Q: The target is a toxin, or one domain of it: MGIRWTASAAKHGVDREDALNAILHQIYHVEQFDEPRVDPGTRPDLFIGPARDGLRILEVMAVITPPSDLLIFHVMEARQKILDIAERETEK

The starting antibody Fv is: VH: QVQLVQSGAEVKKPGASVKVSCKASGYNITSHMINWMRQAPGQGLEWMGWIIGRSGFAKYADKFQGRVTFTLDTSISTAYMELSRLRSDDTAVYYCARESRRETGLSYWGQGTLVTVSS VL: DVVMTQSPLSLPVTLGQPASISCRSSQSLVDSDGSTDVHWYLQKPGQSPQLLIYKVSNRASGVPDRFSGSGSGTDFTLKISRVEAEDVGVYYCMQYELYPLTFGQGTKLEIK

Folding the sequences together gives this model.
């Protein structure tokens, strides 16, 4: 598994290990969540899951390249509107 | 029809705890978050936090952290809010609410539960 | 915390006349996608709050078209074009962008 991080993934000061914990213990996973943001022009996925302390819920956006490579470009505490979208998309 | 029906009014002494129930019907409680608010008599609304129906993870407003716990019992479609170490300024009507799928915002509210804390 | 400041706090209105309620946030509420999650609620006497307007200007289901919302950045306005008796209650703005989610103090609308 190759995991890469853009500079923007660090913008909100979330430790990389917390972002990985959120992916591993995901509550929601929304495939092709948003418009392509990074090369190779693949629509990114959204993961919603806990930080390691179990107290913060994070939103993580990544481009997934098969078979299991991740480019993580967005990590922060999950915003209310993103949680609402994740619920809506998962129930569809 | 989505409905949230809350437990009845409670009177408590300072230092006690209270547990308010919020029974959901008309949808699967695991599909939506439940938000909790309160409103002191004659005052405005205050957000206390939410619980994710799918997982049971909760977020609490900082001022309630350590005193409030949100839980779910999905087998009876009921959310709970427990507030401990009650003070007289916790006297309020407590509300559960759920967002609408189409209208970003809290569209469905319980009828409210008055909790009175008197010394 | 984002403070939502409403004015006026008390609003006596004659039936059939327009009403306007202002809500100002202590910081800009424009998200990175250009959207703003500011909502308006009405709490009628003895009732739970009900959603009137979501995302600044969209009427919730079943809300009459005499209600409208506008604004951007830090300044938001709810308007009622012709006040009816059923509009009596307390109006709240709410920001749904930043934790903790916060409400305005409320504006009590009364028929004079």

Where do they meet?

A: Structures and binding outcomes here are all computed, not measured. Numbering is sequential along each chain. Heavy CDR-H2 covers a hydrophobic patch formed by target I27, Y28, P50, I57 and L83. Light CDR-L3 surrounds target Q80, and light CDR-L1 aspartates pair with target R79 and K81. Target D84, E87 and E91 form an acidic strip facing CDR-L3, CDR-H1 and CDR-H3.

Q: What is the expected outcome of the first round, heavy T104S?

A: Probably unchanged binding, so the parent sequence, the best design so far, stays. This CDR-H3 threonine only grazes target D84, and serine only grazes target R88.

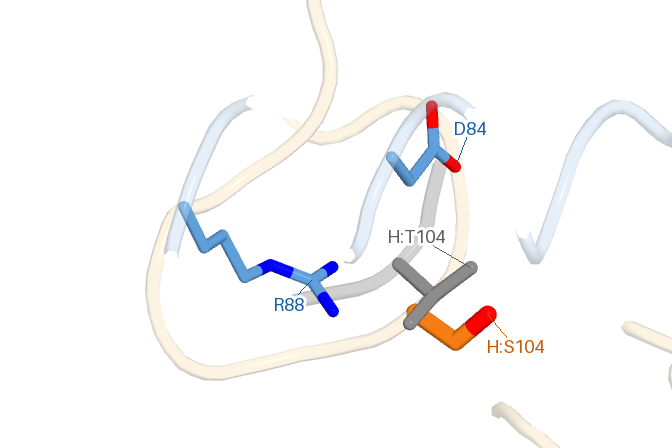
Heavy T104S near target D84 and R88, with the old side chain gray, the new one orange and target residues blue. Here and below, any dashes link polar atoms that lie close in one sampled model; a bond that most other predictions lack is treated as absent in the text.

Q: Does heavy R101L with light S32T outperform the parent sequence?

A: No, it is predicted to do far worse. Heavy R101, in CDR-H3, lies against target R88 and forms a salt bridge with target E91, which leucine cannot do. Light S32 has no stable contact. That points to the arginine, though the variant cannot be placed reliably.

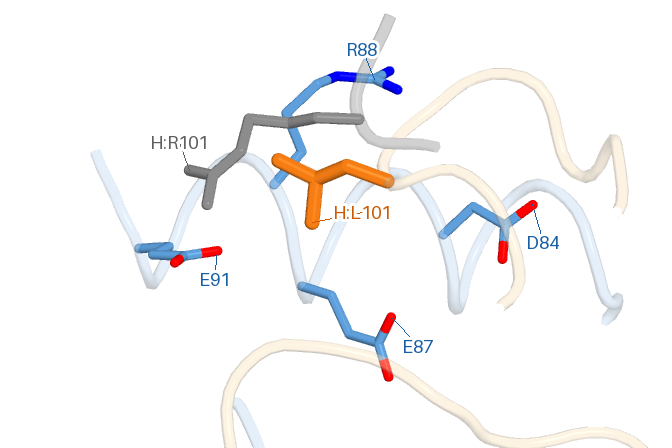
Heavy R101L overlaid on the parent pose, with target D84, E87, R88 and E91.

Q: Weaker or stronger with heavy A58R and R101Y?

A: Much weaker in the prediction, with no dependable pose. Heavy A58, in CDR-H2, has no regular contact to lose, so the missing charge at heavy 101 is again a suspect.

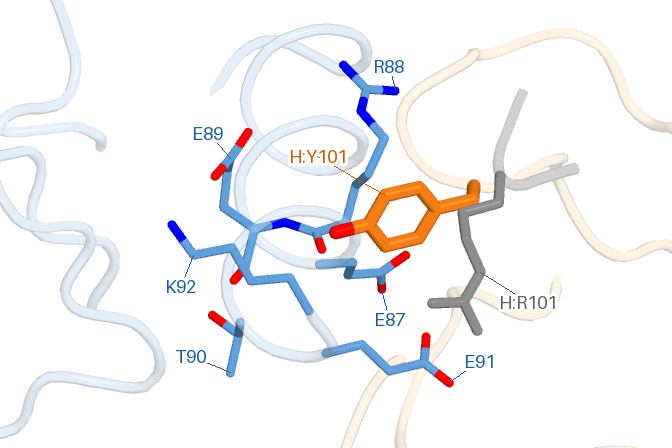
Heavy R101Y overlaid on the parent pose, with target E87 through K92.

Q: Would you expect heavy N35Y with A58W to destabilise the complex?

A: Yes, it is likely destabilised. Heavy N35, in CDR-H1, just brushes target Q80. Two bulky rings may crowd the loops, but the pose is too uncertain to show a cause.

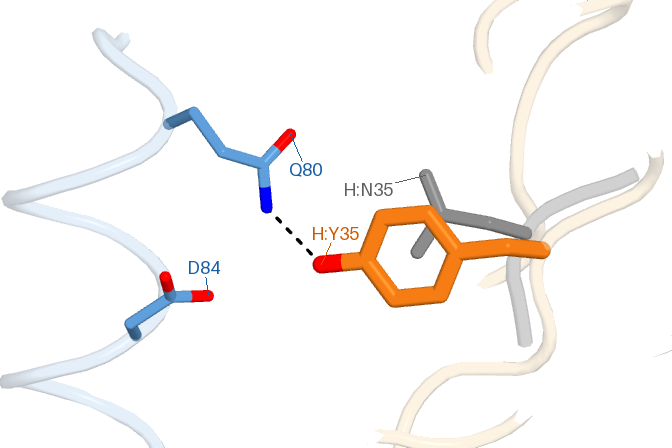
Heavy N35Y with target Q80 and D84.

Q: What should heavy I52V with R101W do?

A: Probably diminish binding greatly. Valine shortens a CDR-H2 side chain resting on target I27 and Y28, while tryptophan removes the charge paired with target E91. Either could matter, and no trustworthy pose emerges.

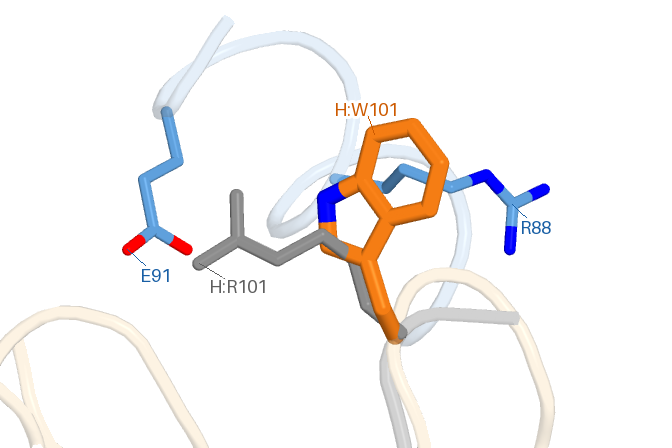
Heavy R101W overlaid on the parent pose, with target R88 and E91.

Q: Does heavy H32Y beat the parent sequence?

A: No, predicted binding is on par. In CDR-H1, tyrosine keeps histidine's hydrogen bond to target E91 and adds packing there, without evident benefit. The starting design remains the parent sequence.

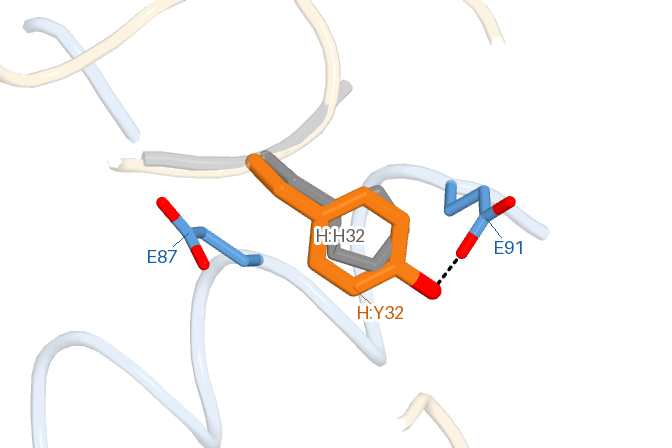
Heavy H32Y with target E87 and E91.

Q: Weaker or stronger with light Y96R?

A: Far stronger, by prediction, and it becomes the parent sequence. The CDR-L3 tyrosine hydrogen-bonds to target Q80 and D84; arginine still leans on Q80 but forms a salt bridge with D84. A positive charge plausibly suits this spot because heavy E99 sits unfavourably close to the same acid. Elsewhere, heavy F57 gains contact with target L55 and R56, while salt bridges to target E91 and R79 drop out.

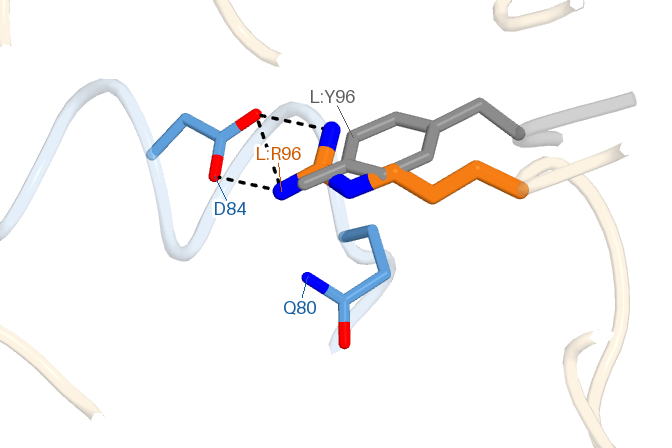
Light Y96R with target Q80 and D84.

Q: Would heavy I52S with R101F destabilise the complex?

A: Yes, probably severely, and the pose is unresolved. Serine offers little to target I27 and Y28, and a phenylalanine ring cannot replace arginine's hydrogen bonds to the backbone of target R88 and E91. The two effects cannot be separated.

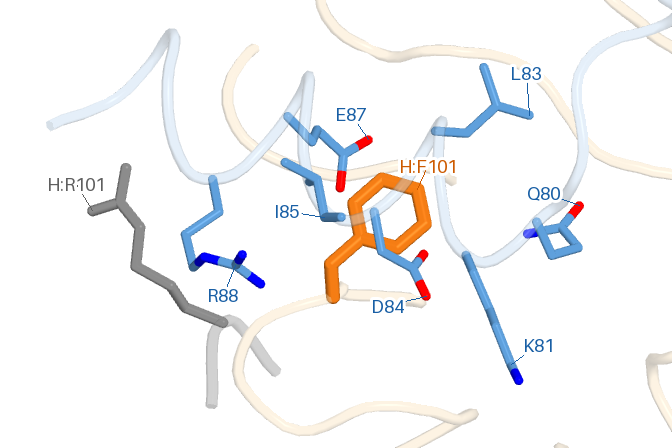
Heavy R101F overlaid on the parent pose, with target residues including D84, E87 and R88.

Q: What is expected from heavy T30I with light S35Y?

A: Probably no real change, and neither is kept. Heavy 30, in CDR-H1, loses a faint touch on target E91, and light 35, in CDR-L1, gains one on target K81. Both contacts look peripheral.

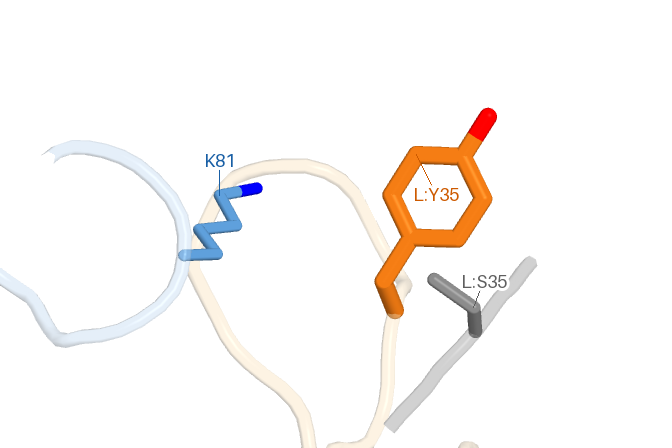
Light S35Y near target K81, with the parent overlaid on the variant's pose.

Q: Does heavy R54L with light R96Y outperform the parent sequence?

A: No, it is predicted to fall far short. In CDR-H2, leucine still rests on target I27 and Y28 but loses the hydrogen bond to the I27 backbone. Tyrosine gives up the salt bridge to target D84. Undoing the earlier large gain could explain much of the drop, leaving leucine's share unclear.

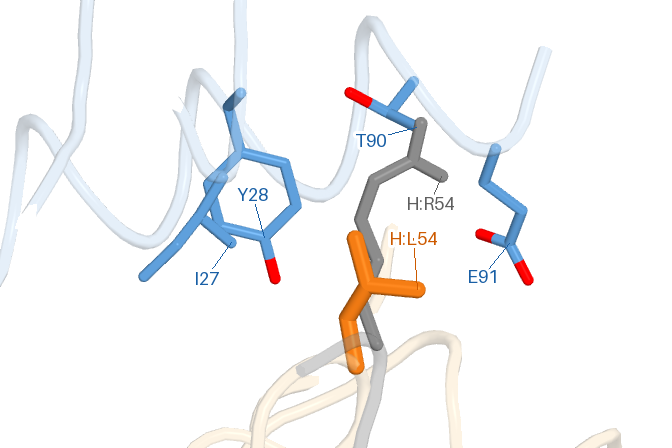
Heavy R54L with target I27, Y28, T90 and E91.

Q: Weaker or stronger with heavy M33R and light S35D?

A: Stronger in the prediction, and both enter the parent sequence. Heavy M33, in CDR-H1, lies against target L83 and has a backbone hydrogen bond with target E87. Arginine keeps both, adding a hydrogen bond to target Q80 and salt bridges to target D84 and E87. Its long stem can stand in for methionine while its tip reaches the acids. Light D35 has no consistent contact here, so arginine seems the likelier contributor, though neither substitution is tested alone.

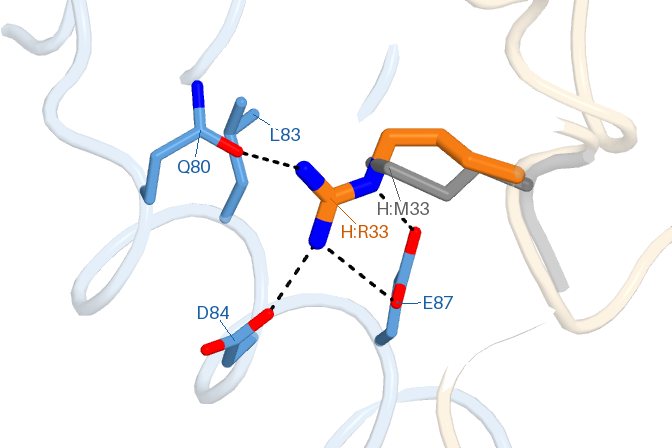
Heavy M33R with target Q80, L83, D84 and E87.

Q: Would you expect heavy R54K to destabilise the complex?

A: No, stability likely stays the same, and arginine is retained. Lysine preserves the hydrogen bond to the target I27 backbone and the contact with target Y28, trading packing against I27 for target T90. Either long donor seems to serve.

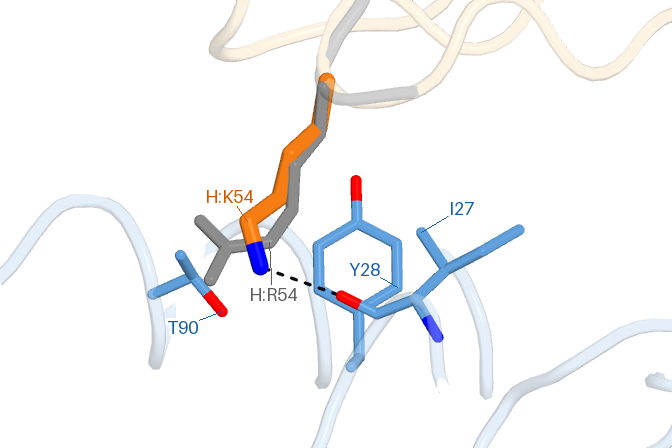
Heavy R54K with target I27, Y28 and T90.

Q: What is the expected outcome of light R96Y alone?

A: Probably unchanged binding, so light R96 stays. Tyrosine still contacts target Q80 and replaces the salt bridge to target D84 with a hydrogen bond. This choice matters greatly in the starting design, but heavy R33 now also pairs with that acid, which may make a second positive charge dispensable.

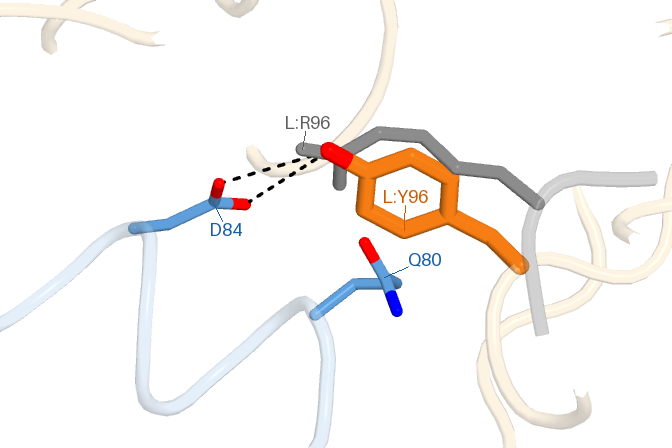
Light R96Y with target Q80 and D84.

Q: Does heavy T104S improve on the current parent sequence?

A: Yes, it is predicted to bind better and is carried forward. Threonine and serine both merely skim target D84, so direct contacts do not explain why this differs from the first round. Elsewhere, heavy W50 regains a hydrogen bond to target Q80, and light D31 and D33 pair with target R79. Losing a methyl group may let this altered interface settle differently.

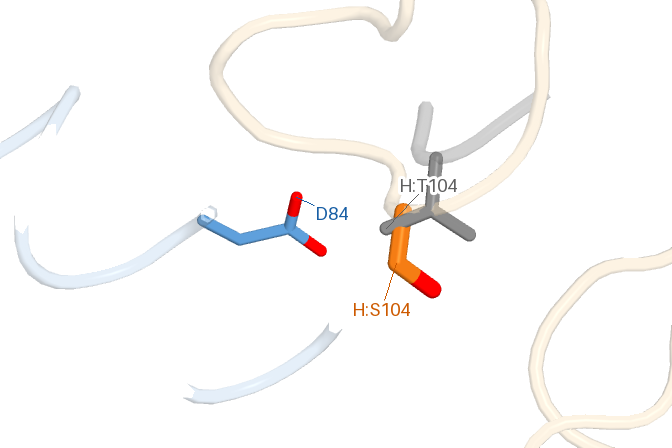
Heavy T104S with target D84.

Q: Weaker or stronger with light R96S and L101N?

A: Weaker, as modelled, so neither is kept. Both new CDR-L3 residues hydrogen-bond to target Q80, serine through its backbone, but the packing on Q80 and the salt bridge to target D84 disappear. Heavy W50 and F57 also lose contact with target I57 and I27, respectively. Since tyrosine is tolerated at light 96 alongside heavy R33, lost bulk may matter more than lost charge.

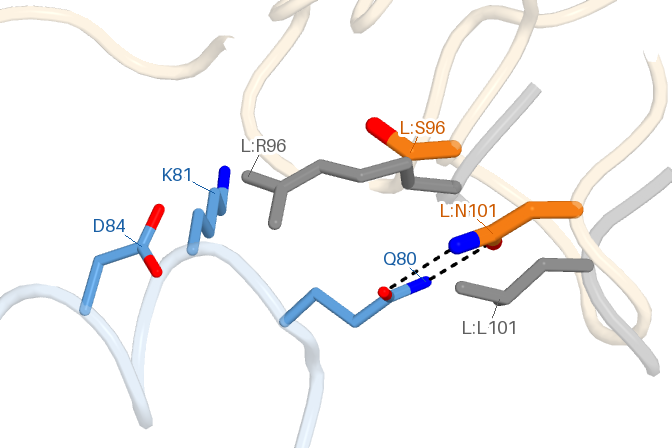
Light R96S and L101N with target Q80, K81 and D84.

Q: Which design ranks highest overall?

A: The one carrying heavy M33R and T104S with light S35D and Y96R. It is predicted to bind far better than the start, with a confidently modelled interface: VH: QVQLVQSGAEVKKPGASVKVSCKASGYNITSHRINWMRQAPGQGLEWMGWIIGRSGFAKYADKFQGRVTFTLDTSISTAYMELSRLRSDDTAVYYCARESRRESGLSYWGQGTLVTVSS VL: DVVMTQSPLSLPVTLGQPASISCRSSQSLVDSDGDTDVHWYLQKPGQSPQLLIYKVSNRASGVPDRFSGSGSGTDFTLKISRVEAEDVGVYYCMQRELYPLTFGQGTKLEIK

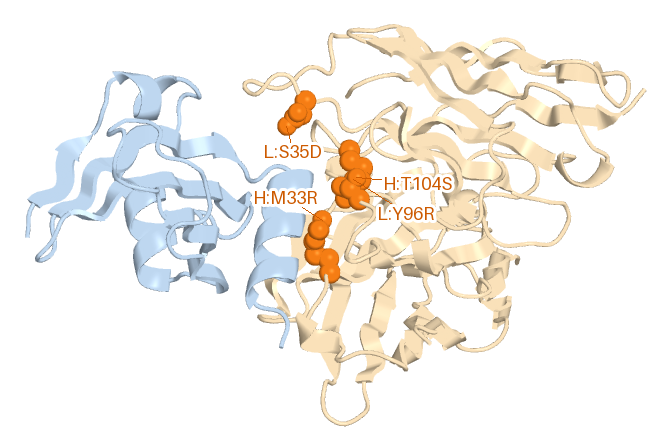
The whole final complex, with the target pale blue, the binder pale orange and side chains that differ from the start as orange spheres.

Q: What does this target want from a binder?

A: The predictions favour positive charge along its acidic strip: arginine at heavy 33 for target D84 and E87, at heavy 101 for target E91, and at light 96 for D84, although tyrosine serves about as well there once heavy R33 is present. Opposite the target's basic residues they favour acids, with light D31 and D33 pairing with target R79 and K81, and light D35 reaching K81 in the final model. Heavy K59 pairs with target E77.

The hydrophobic patch suits large nonpolar residues at heavy W50, I52 and F57, with arginine or lysine at heavy 54. Light Y99 and L101 enclose target Q80, and serine is favoured at heavy 104 once the other substitutions are in place.

The predictions argue against hydrophobic replacements for heavy R101, bulky rings at heavy 35 and 58 together, and small polar residues at light 96 and 101 together, though each warning rests on paired substitutions.